Designing a Small Binder for an Actinomycete Reductase

How does a small protein hold a surface where greasy aromatic rings sit among charged side chains? It must cover the rings without stranding polar groups away from water. That is the problem posed by this site on an actinomycete reductase.

Target sequence: MPCPTGSPSTSDPPARSTARPGPVRHHVRMGPRRVIAQQWVSVDGFASGLTDESEIFSAVDDFGDSERHNQRLLDTVDEVLLGRRTYETFVQYWPTAGDEPMAARVNELPKIVCSGTLDAAPWGDFLAATVVPDAAAHLRDAAGTTLIWGSLHLMTSLWSEGLLDEIELFVAPVTLGAGTPVAPPQHRAQLRLLDSDVWPSGVARLHYKIDTAAGSADST

Starting binder, 64 residues: KERFLKILRKLLKSTESPKFKEKIREFLEWAEKYGYDPEKFEEKKEEIFEYVAIYLGFSSSKKD

In silico complex, binder last:
């Protein structure tokens, strides 16, 4: 029974290419579902220290290579999935950052906000984000590449449900010894290296496929 | 405090973002003039660090 069981749902946002012809996504049919997350992490596996991410930030004094990498990454994704708090933070910065190298792509990409309580998610003068109450339900019916960005809890929840296909780690040259793990607790996953970089700043970028994301149940 | 300022000065040199550089400069100028007050410094530090985290792609995991 290796057949995928994803629901054929038409309730998804009209993210299919028929919604908007144009140079942004011309030529490309949205492919099969592919969910990627990106996270900063310490060498010993924590996405933040006991208080916040400043402990990882303090270990890196040159972010140029990761900034340039993220510009390229945004050209490869079809939508961005945000948690509510990440949305509230991003919307205060990105709509007015039009001169920034990444701002055009961040503001242009379709954005999905996972929230059970928001009824609208404006994005400055750009197209509003789409609010969904259940990120997992959205992703099971999605097509194309979704980037989960800036929302650690959302990412780890989807990872533990088998809905995260790839993870890209920026490994900062620090051990924290404690904090919030990047991986879900009690969740073994085999990873396969797809690509990597090591930068002069001491940051290592590691991009993995998560092999258990297929989610096929085996009775033995 | 001095370590945080040192890191921001390094970031000012390394980042390619004009608006982010402007935010860092504004904070550093403010800190030189008003950073004496510890309570005000911590408020401003939180503000600038949210811009740092947003721009550099750190996870949003605080203020919950």
């Amino acid at each position: 029974m290796p057949c995928p069981t994803g629901s054929p749902s038409t309730s998804d946002p009209p993210a299919r290419s028929t919604a908007r012809p144009g140079p942004v996504r011309h030529h490309v049919r949205m492919g099969p579902r592919r969910v990627i997350a990106q996270q900063w992490v310490s060498v010993d596996g924590f996405a933040s220290g006991l208080t916040d991410e400043s402990e990882i930030f303090s270990a890196v004094d040159d972010f140029g290579d990761s900034e340039r990498h993220n510009q390229r990454l945004l050209d490869t994704v079809d939508e961005v999935l945000l948690g509510r708090r990440t949305y509230e933070t991003f919307v205060q910065y990105w709509p007015t950052a039009g001169d920034e190298p990444m701002a055009a792509r961040v503001n242009e990409l379709p954005k999905i906000v996972c929230s059970g309580t928001l009824d609208a998610a404006p994005w400055g003068d750009f197209l509003a984000a789409t609010v969904v109450p259940d990120a997992a339900a959205h992703l099971r019916d999605a097509a194309g590449t979704t980037l989960i960005w800036g929302s650690l809890h959302l990412m780890t929840s989807l990872w533990s449900e088998g809905l995260l296909d790839e993870i890209e780690l920026f490994v900062a040259p620090v051990t924290l010894g404690a904090g919030t793990p990047v991986a879900p607790p009690q969740h073994r996953a085999q990873l396969r290296l797809l690509d990597s970089d090591v930068w002069p700043s001491g940051v290592a970028r590691l991009h993995y496929k998560i092999d258990t994301a297929a989610g096929s149940a085996d009775s033995t | 405090k001095e370590r945080f300022l040192k890191i921001l000065r390094k970031l000012l040199k390394s980042t390619e973002s004009p608006k982010f550089k402007e935010k860092i400069r504004e904070f550093l100028e403010w800190a030189e003039k008003y950073g004496y007050d510890p309570e005000k410094f911590e408020e401003k530090k939180e503000e600038i660090f949210e811009y740092v985290a947003i721009y550099l792609g750190f996870s949003s995991s605080k203020k919950d």

Nothing here has been made or assayed, so every structure and binding effect is a prediction. Each mutant is built on the working design, the best so far, and compared with it. Swaps are always in the binder.

1. Binder Ile54 lies against target Thr89, Phe90, Tyr93 and Trp94, while binder Leu56 touches target Trp40, Phe57, Phe63 and Glu67. How is binding affected by Ile54→Leu + Leu56→Ile? Result: Negatively, the prediction says. The mutant cannot be placed reliably on the target. Both swaps only move a branch point, so shape probably matters at one or both positions.

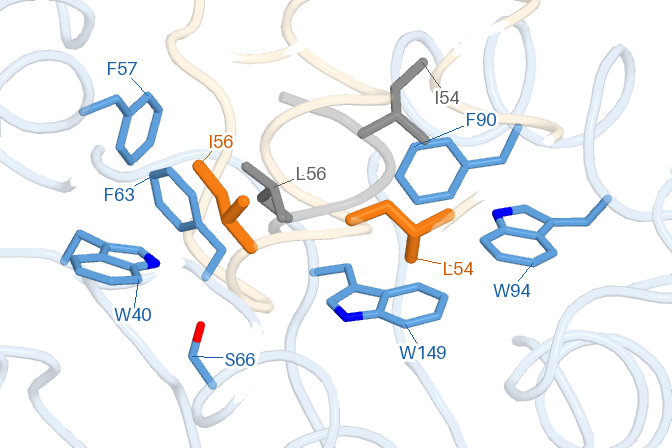
Ile54→Leu + Leu56→Ile near target Trp40, Phe57, Phe63, Phe90 and Trp94, with old side chains gray, new ones orange and target residues blue. Each close-up shows one of several predicted models, with close polar atoms joined by dashes; some don't hold up in repeat predictions, and the text doesn't count them.

2. Binder Ala53 has no lasting contact, and binder Phe58 rests among target Trp40, Glu53, Ile56, Phe57 and Phe63. Would you expect Ala53→Tyr + Phe58→Tyr to destabilise the complex? Result: No, it is likely much more stable, and this becomes the working design. Binder Tyr53 hydrogen-bonds to target Glu53. Binder Tyr58 still meets target Trp40 and Phe57 and bonds to the Ala47 backbone. Either new bond could explain the gain.

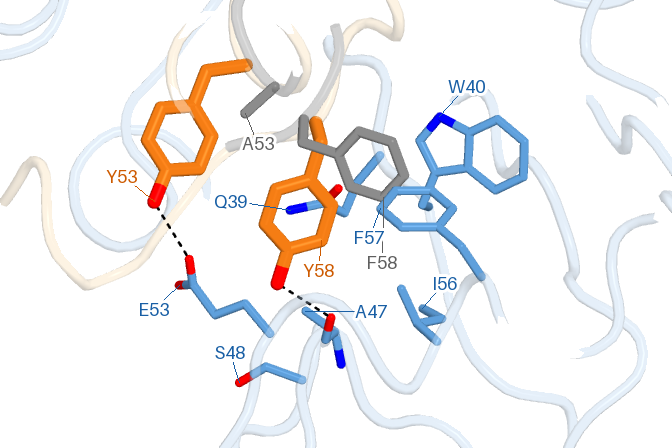
Ala53→Tyr + Phe58→Tyr with target Trp40, Ala47, Glu53 and Phe57.

3. Binder Ser17 hydrogen-bonds to target Glu100, and Tyr58 sits as just described. Would Ser17→Lys + Tyr58→Ser strengthen the grip? Result: No, the predicted grip is far weaker. No trustworthy arrangement emerges. Losing the large ring plausibly leaves a hollow, though the lysine may share the blame.

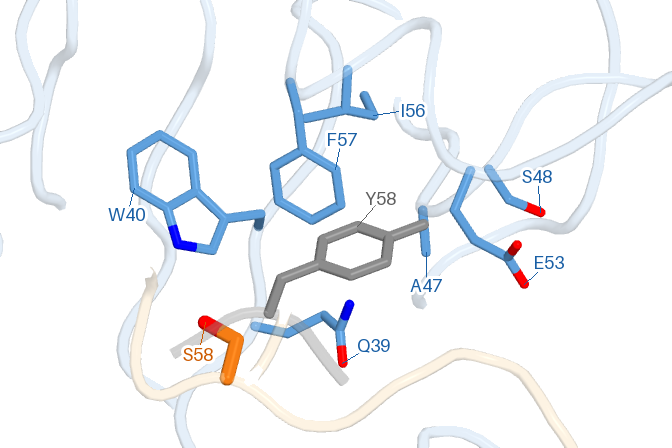
Tyr58→Ser with target Trp40, Ala47, Glu53 and Phe57.

4. Binder Asp64, the terminal residue, hydrogen-bonds to target Ser151 and the backbone of Leu152 and His153. Does Asp64→Ser damage binding? Result: It does; predicted binding suffers badly. Serine keeps no steady contact. The carboxylate probably caps exposed backbone NH groups at the start of a target helix, a job that a short, neutral serine does poorly.

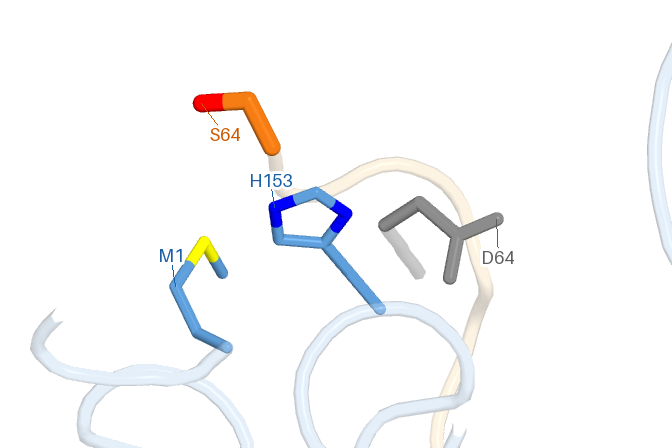
Asp64→Ser with target Met1 and His153, the old binder overlaid on the new pose.

5. Binder Arg3, in the first helix, touches target Ser58. Will Arg3→Met improve, impair or maintain binding? Result: It likely improves it, and Met3 joins the working design. Methionine touches both target Glu55 and Ser58. Arginine made no salt bridge here, so a flexible, uncharged chain may simply lie better against this edge.

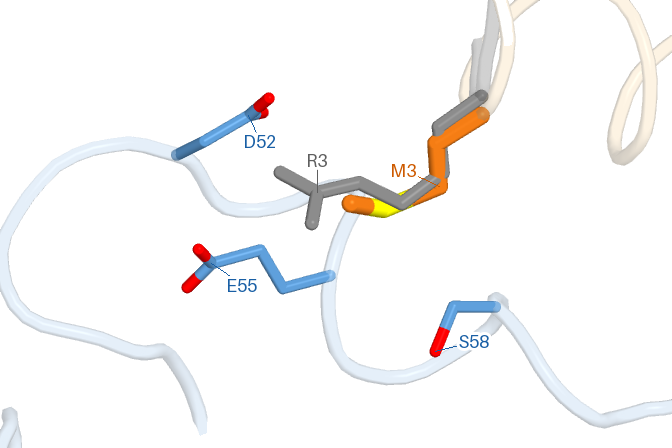
Arg3→Met with target Asp52, Glu55 and Ser58.

6. Binder Lys10 forms a salt bridge with target Asp61, and binder Ile54 sits against target Thr89, Phe90, Tyr93 and Trp94. What do Lys10→Ala + Ile54→Arg do to binding? Result: The predicted effect is strongly negative. The salt bridge disappears, and the arginine hydrogen-bonds to target Tyr93 but leaves Thr89 and Phe90. Either the lost ion pair or a charge among rings could be costly.

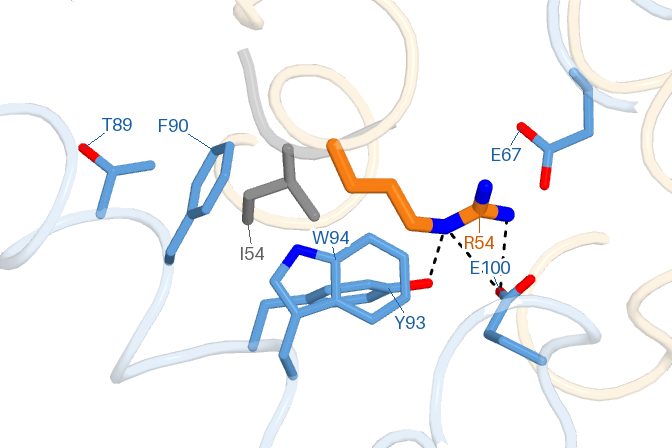
Ile54→Arg with target Thr89, Phe90, Tyr93 and Trp94.

7. Binder Tyr51 leans on target Tyr93. Should Tyr51→Phe destabilise the complex? Result: Yes, it is likely destabilised. Phenylalanine keeps that contact, so the immediate packing does not explain the loss. Removing the hydroxyl may act indirectly, since binder Ile54 slips off target Thr89.

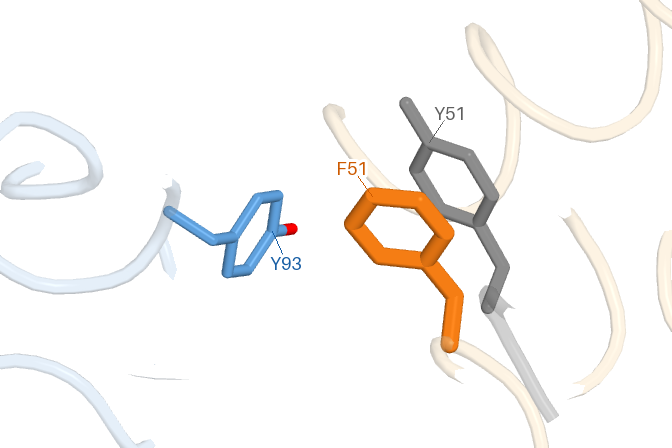
Tyr51→Phe beside target Tyr93.

8. With Met3 in place, binder Asp64 bonds to the backbone of target Leu152, His153 and Leu154, and pairs its own backbone with target Arg84 and Arg85. Would Asp64→Ser tighten the hold in this setting? Result: No, the modelled hold weakens. Serine only grazes target Ser151 and His153, consistent with a lost helix cap.

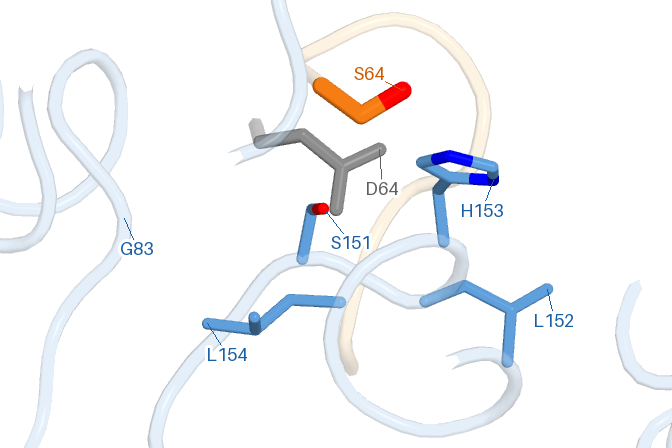
Asp64→Ser with target Ser151, Leu152, His153 and Leu154.

9. Binder Tyr51 contacts target Tyr93, and binder Lys62 contacts target Glu53. Do Tyr51→Glu + Lys62→Gln harm binding? Result: They do; computed binding falls sharply. The glutamate still reaches target Tyr93, but the glutamine hardly meets Glu53. Losing a ring and shifting the charge negative near an acidic surface could both contribute.

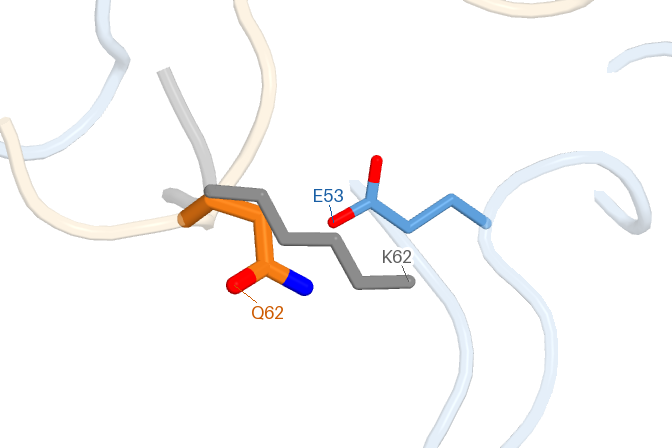
Lys62→Gln beside target Glu53.

10. Binder Glu16 forms a salt bridge with target Arg68, while binder Lys63 contacts target Arg85, Thr86, Thr89 and Ser151. Do Glu16→Ser + Lys63→Leu improve, impair or maintain binding? Result: They likely maintain it, and the working design stays. The serine hydrogen-bonds to target Glu67, and the leucine preserves the backbone bonds to target Thr86. Those bonds may matter more than the side chain at binder position 63.

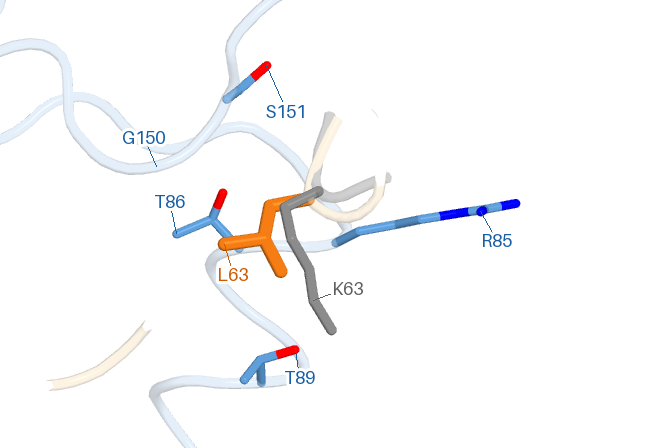
Lys63→Leu with target Arg85, Thr86, Thr89, Gly150 and Ser151.

11. Besides pairing with target Arg68, binder Glu16 bonds through its backbone to target Glu67. How is binding affected by Glu16→Ser alone? Result: It isn't, really, in the prediction, and the swap is not kept. Serine retains the backbone bond and adds its own to target Glu67, perhaps offsetting the lost salt bridge.

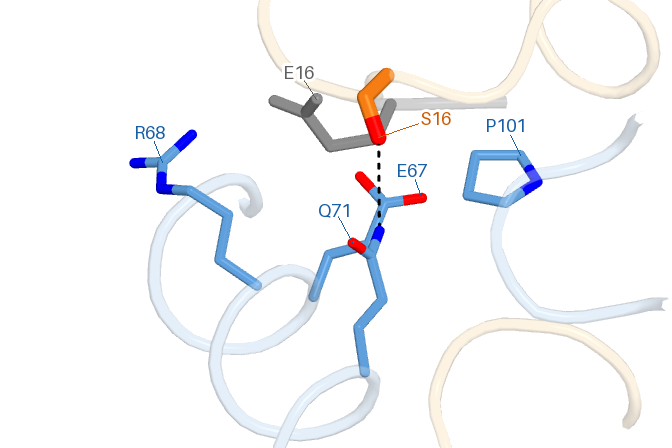
Glu16→Ser with target Glu67 and Arg68.

12. Binder Tyr51 touches target Tyr93, and binder Ser61 touches target His153. Would you expect Tyr51→Phe + Ser61→Lys to destabilise the complex? Result: Yes, a less stable complex is predicted. The lysine reaches target Glu53 and the Leu50 backbone, while binder Ser60 loses its backbone bond to target Gly150. Tyr51→Phe is unfavorable alone, so the lysine's share cannot be read from this mutant.

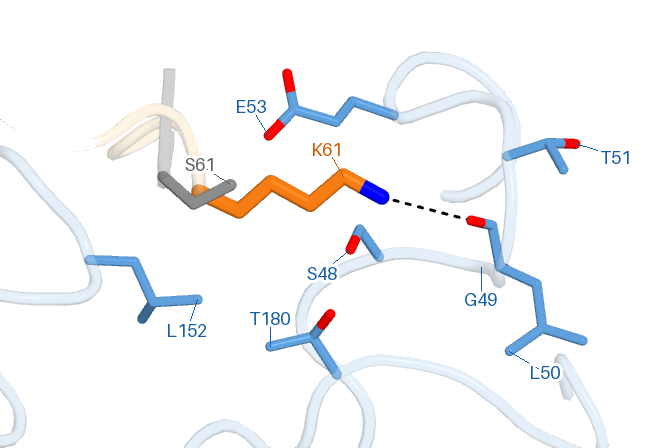
Ser61→Lys with target Leu50, Glu53 and Leu152.

13. Binder Glu16 pairs with target Arg68, and binder Asp64 bonds to the target backbone from Leu152 to Leu154. Would Glu16→Ser + Asp64→Ser strengthen the grip? Result: No, the computed grip weakens. Binder Ser16 again finds target Glu67, but binder Ser64 only brushes the target. Given the single swaps, losing Asp64 is the likely cause.

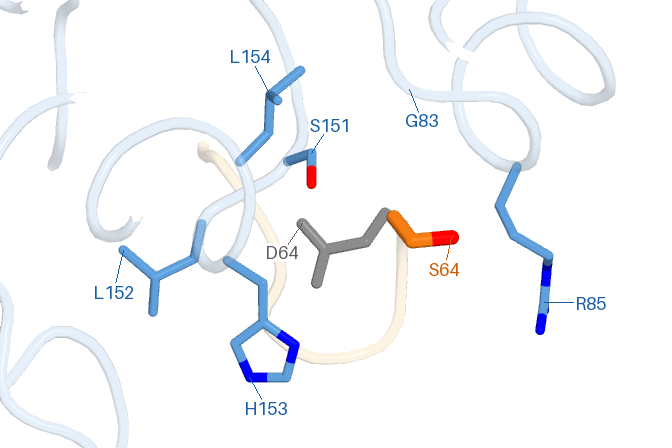
Asp64→Ser with target Gly83, Arg85, Ser151 and His153.

14. Binder Phe20 has no regular target contact, whereas binder Asp64 holds the start of the target helix at Leu152. Is binding damaged by Phe20→Met + Asp64→Ser? Result: It is; predicted binding suffers. The methionine skims target Tyr93 and Glu100, and the serine scarcely reaches His153. The methionine apparently cannot make up for the missing carboxylate.

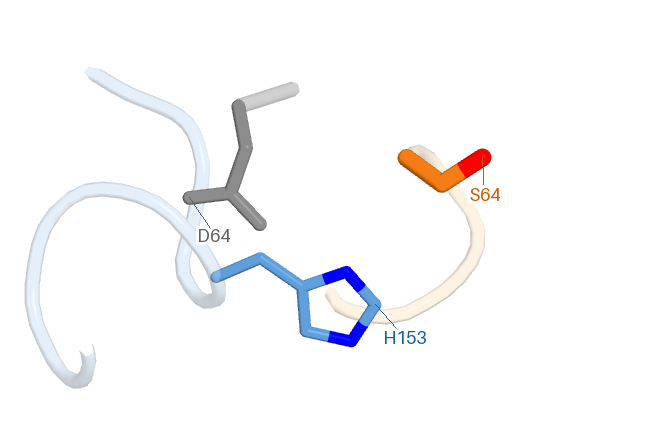
Asp64→Ser with target His153, the old binder overlaid on the new pose.

15. Binder Ser61 nestles against target His153. Will Ser61→Lys alone improve, impair or maintain binding? Result: It likely impairs it greatly. Lysine turns to target Glu53, and binder Ser59 loses hold of target Gly150. Both Lys61 mutants disturb contacts with that glycine, suggesting that a long side chain displaces the binder's tail. Why the double mutant suffers less is unclear.

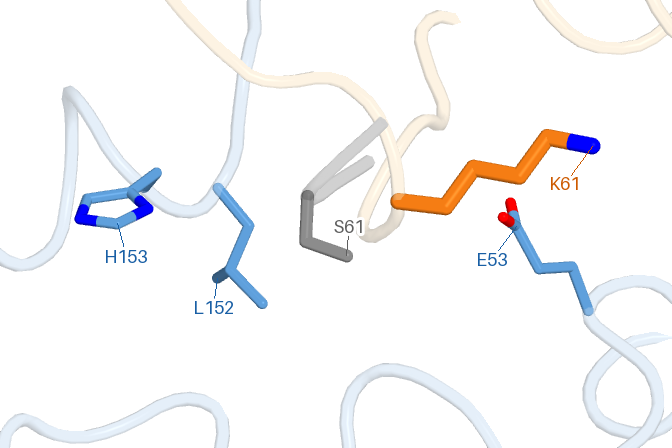
Ser61→Lys with target Glu53, Leu152 and His153.

The best design carries Arg3→Met + Ala53→Tyr + Phe58→Tyr, and is predicted to bind far better than the start.

Final sequence: KEMFLKILRKLLKSTESPKFKEKIREFLEWAEKYGYDPEKFEEKKEEIFEYVYIYLGYSSSKKD

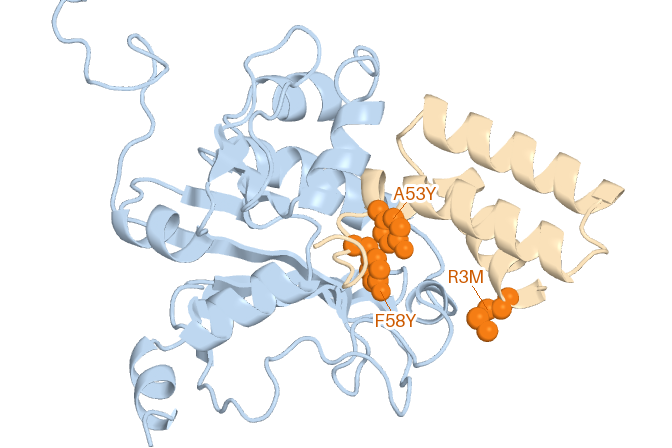
The final complex, with target pale blue, binder pale orange and changed side chains as orange spheres.

What, then, does this target want? The predictions favor a hydrophobic centre, with binder Ile54 against target Phe90, Tyr93 and Trp94, and binder Leu56 against target Phe57 and Phe63. Around it they favor tyrosines at binder positions 53 and 58, which offer hydrogen bonds to target Glu53 and Ala47, although these were only introduced together. Single swaps support methionine over arginine at binder position 3, tyrosine over phenylalanine at 51, a small serine at 61 and a carboxylate at 64. Binder positions 16 and 63 appear more forgiving.

The predictions argue most directly against serine at 64, lysine at 61 and removing the hydroxyl at 51. On the weaker evidence of paired swaps, they also discourage reshaping the binder's hydrophobic centre, putting a charge in it, shrinking Tyr58 or giving up the Lys10 salt bridge to target Asp61.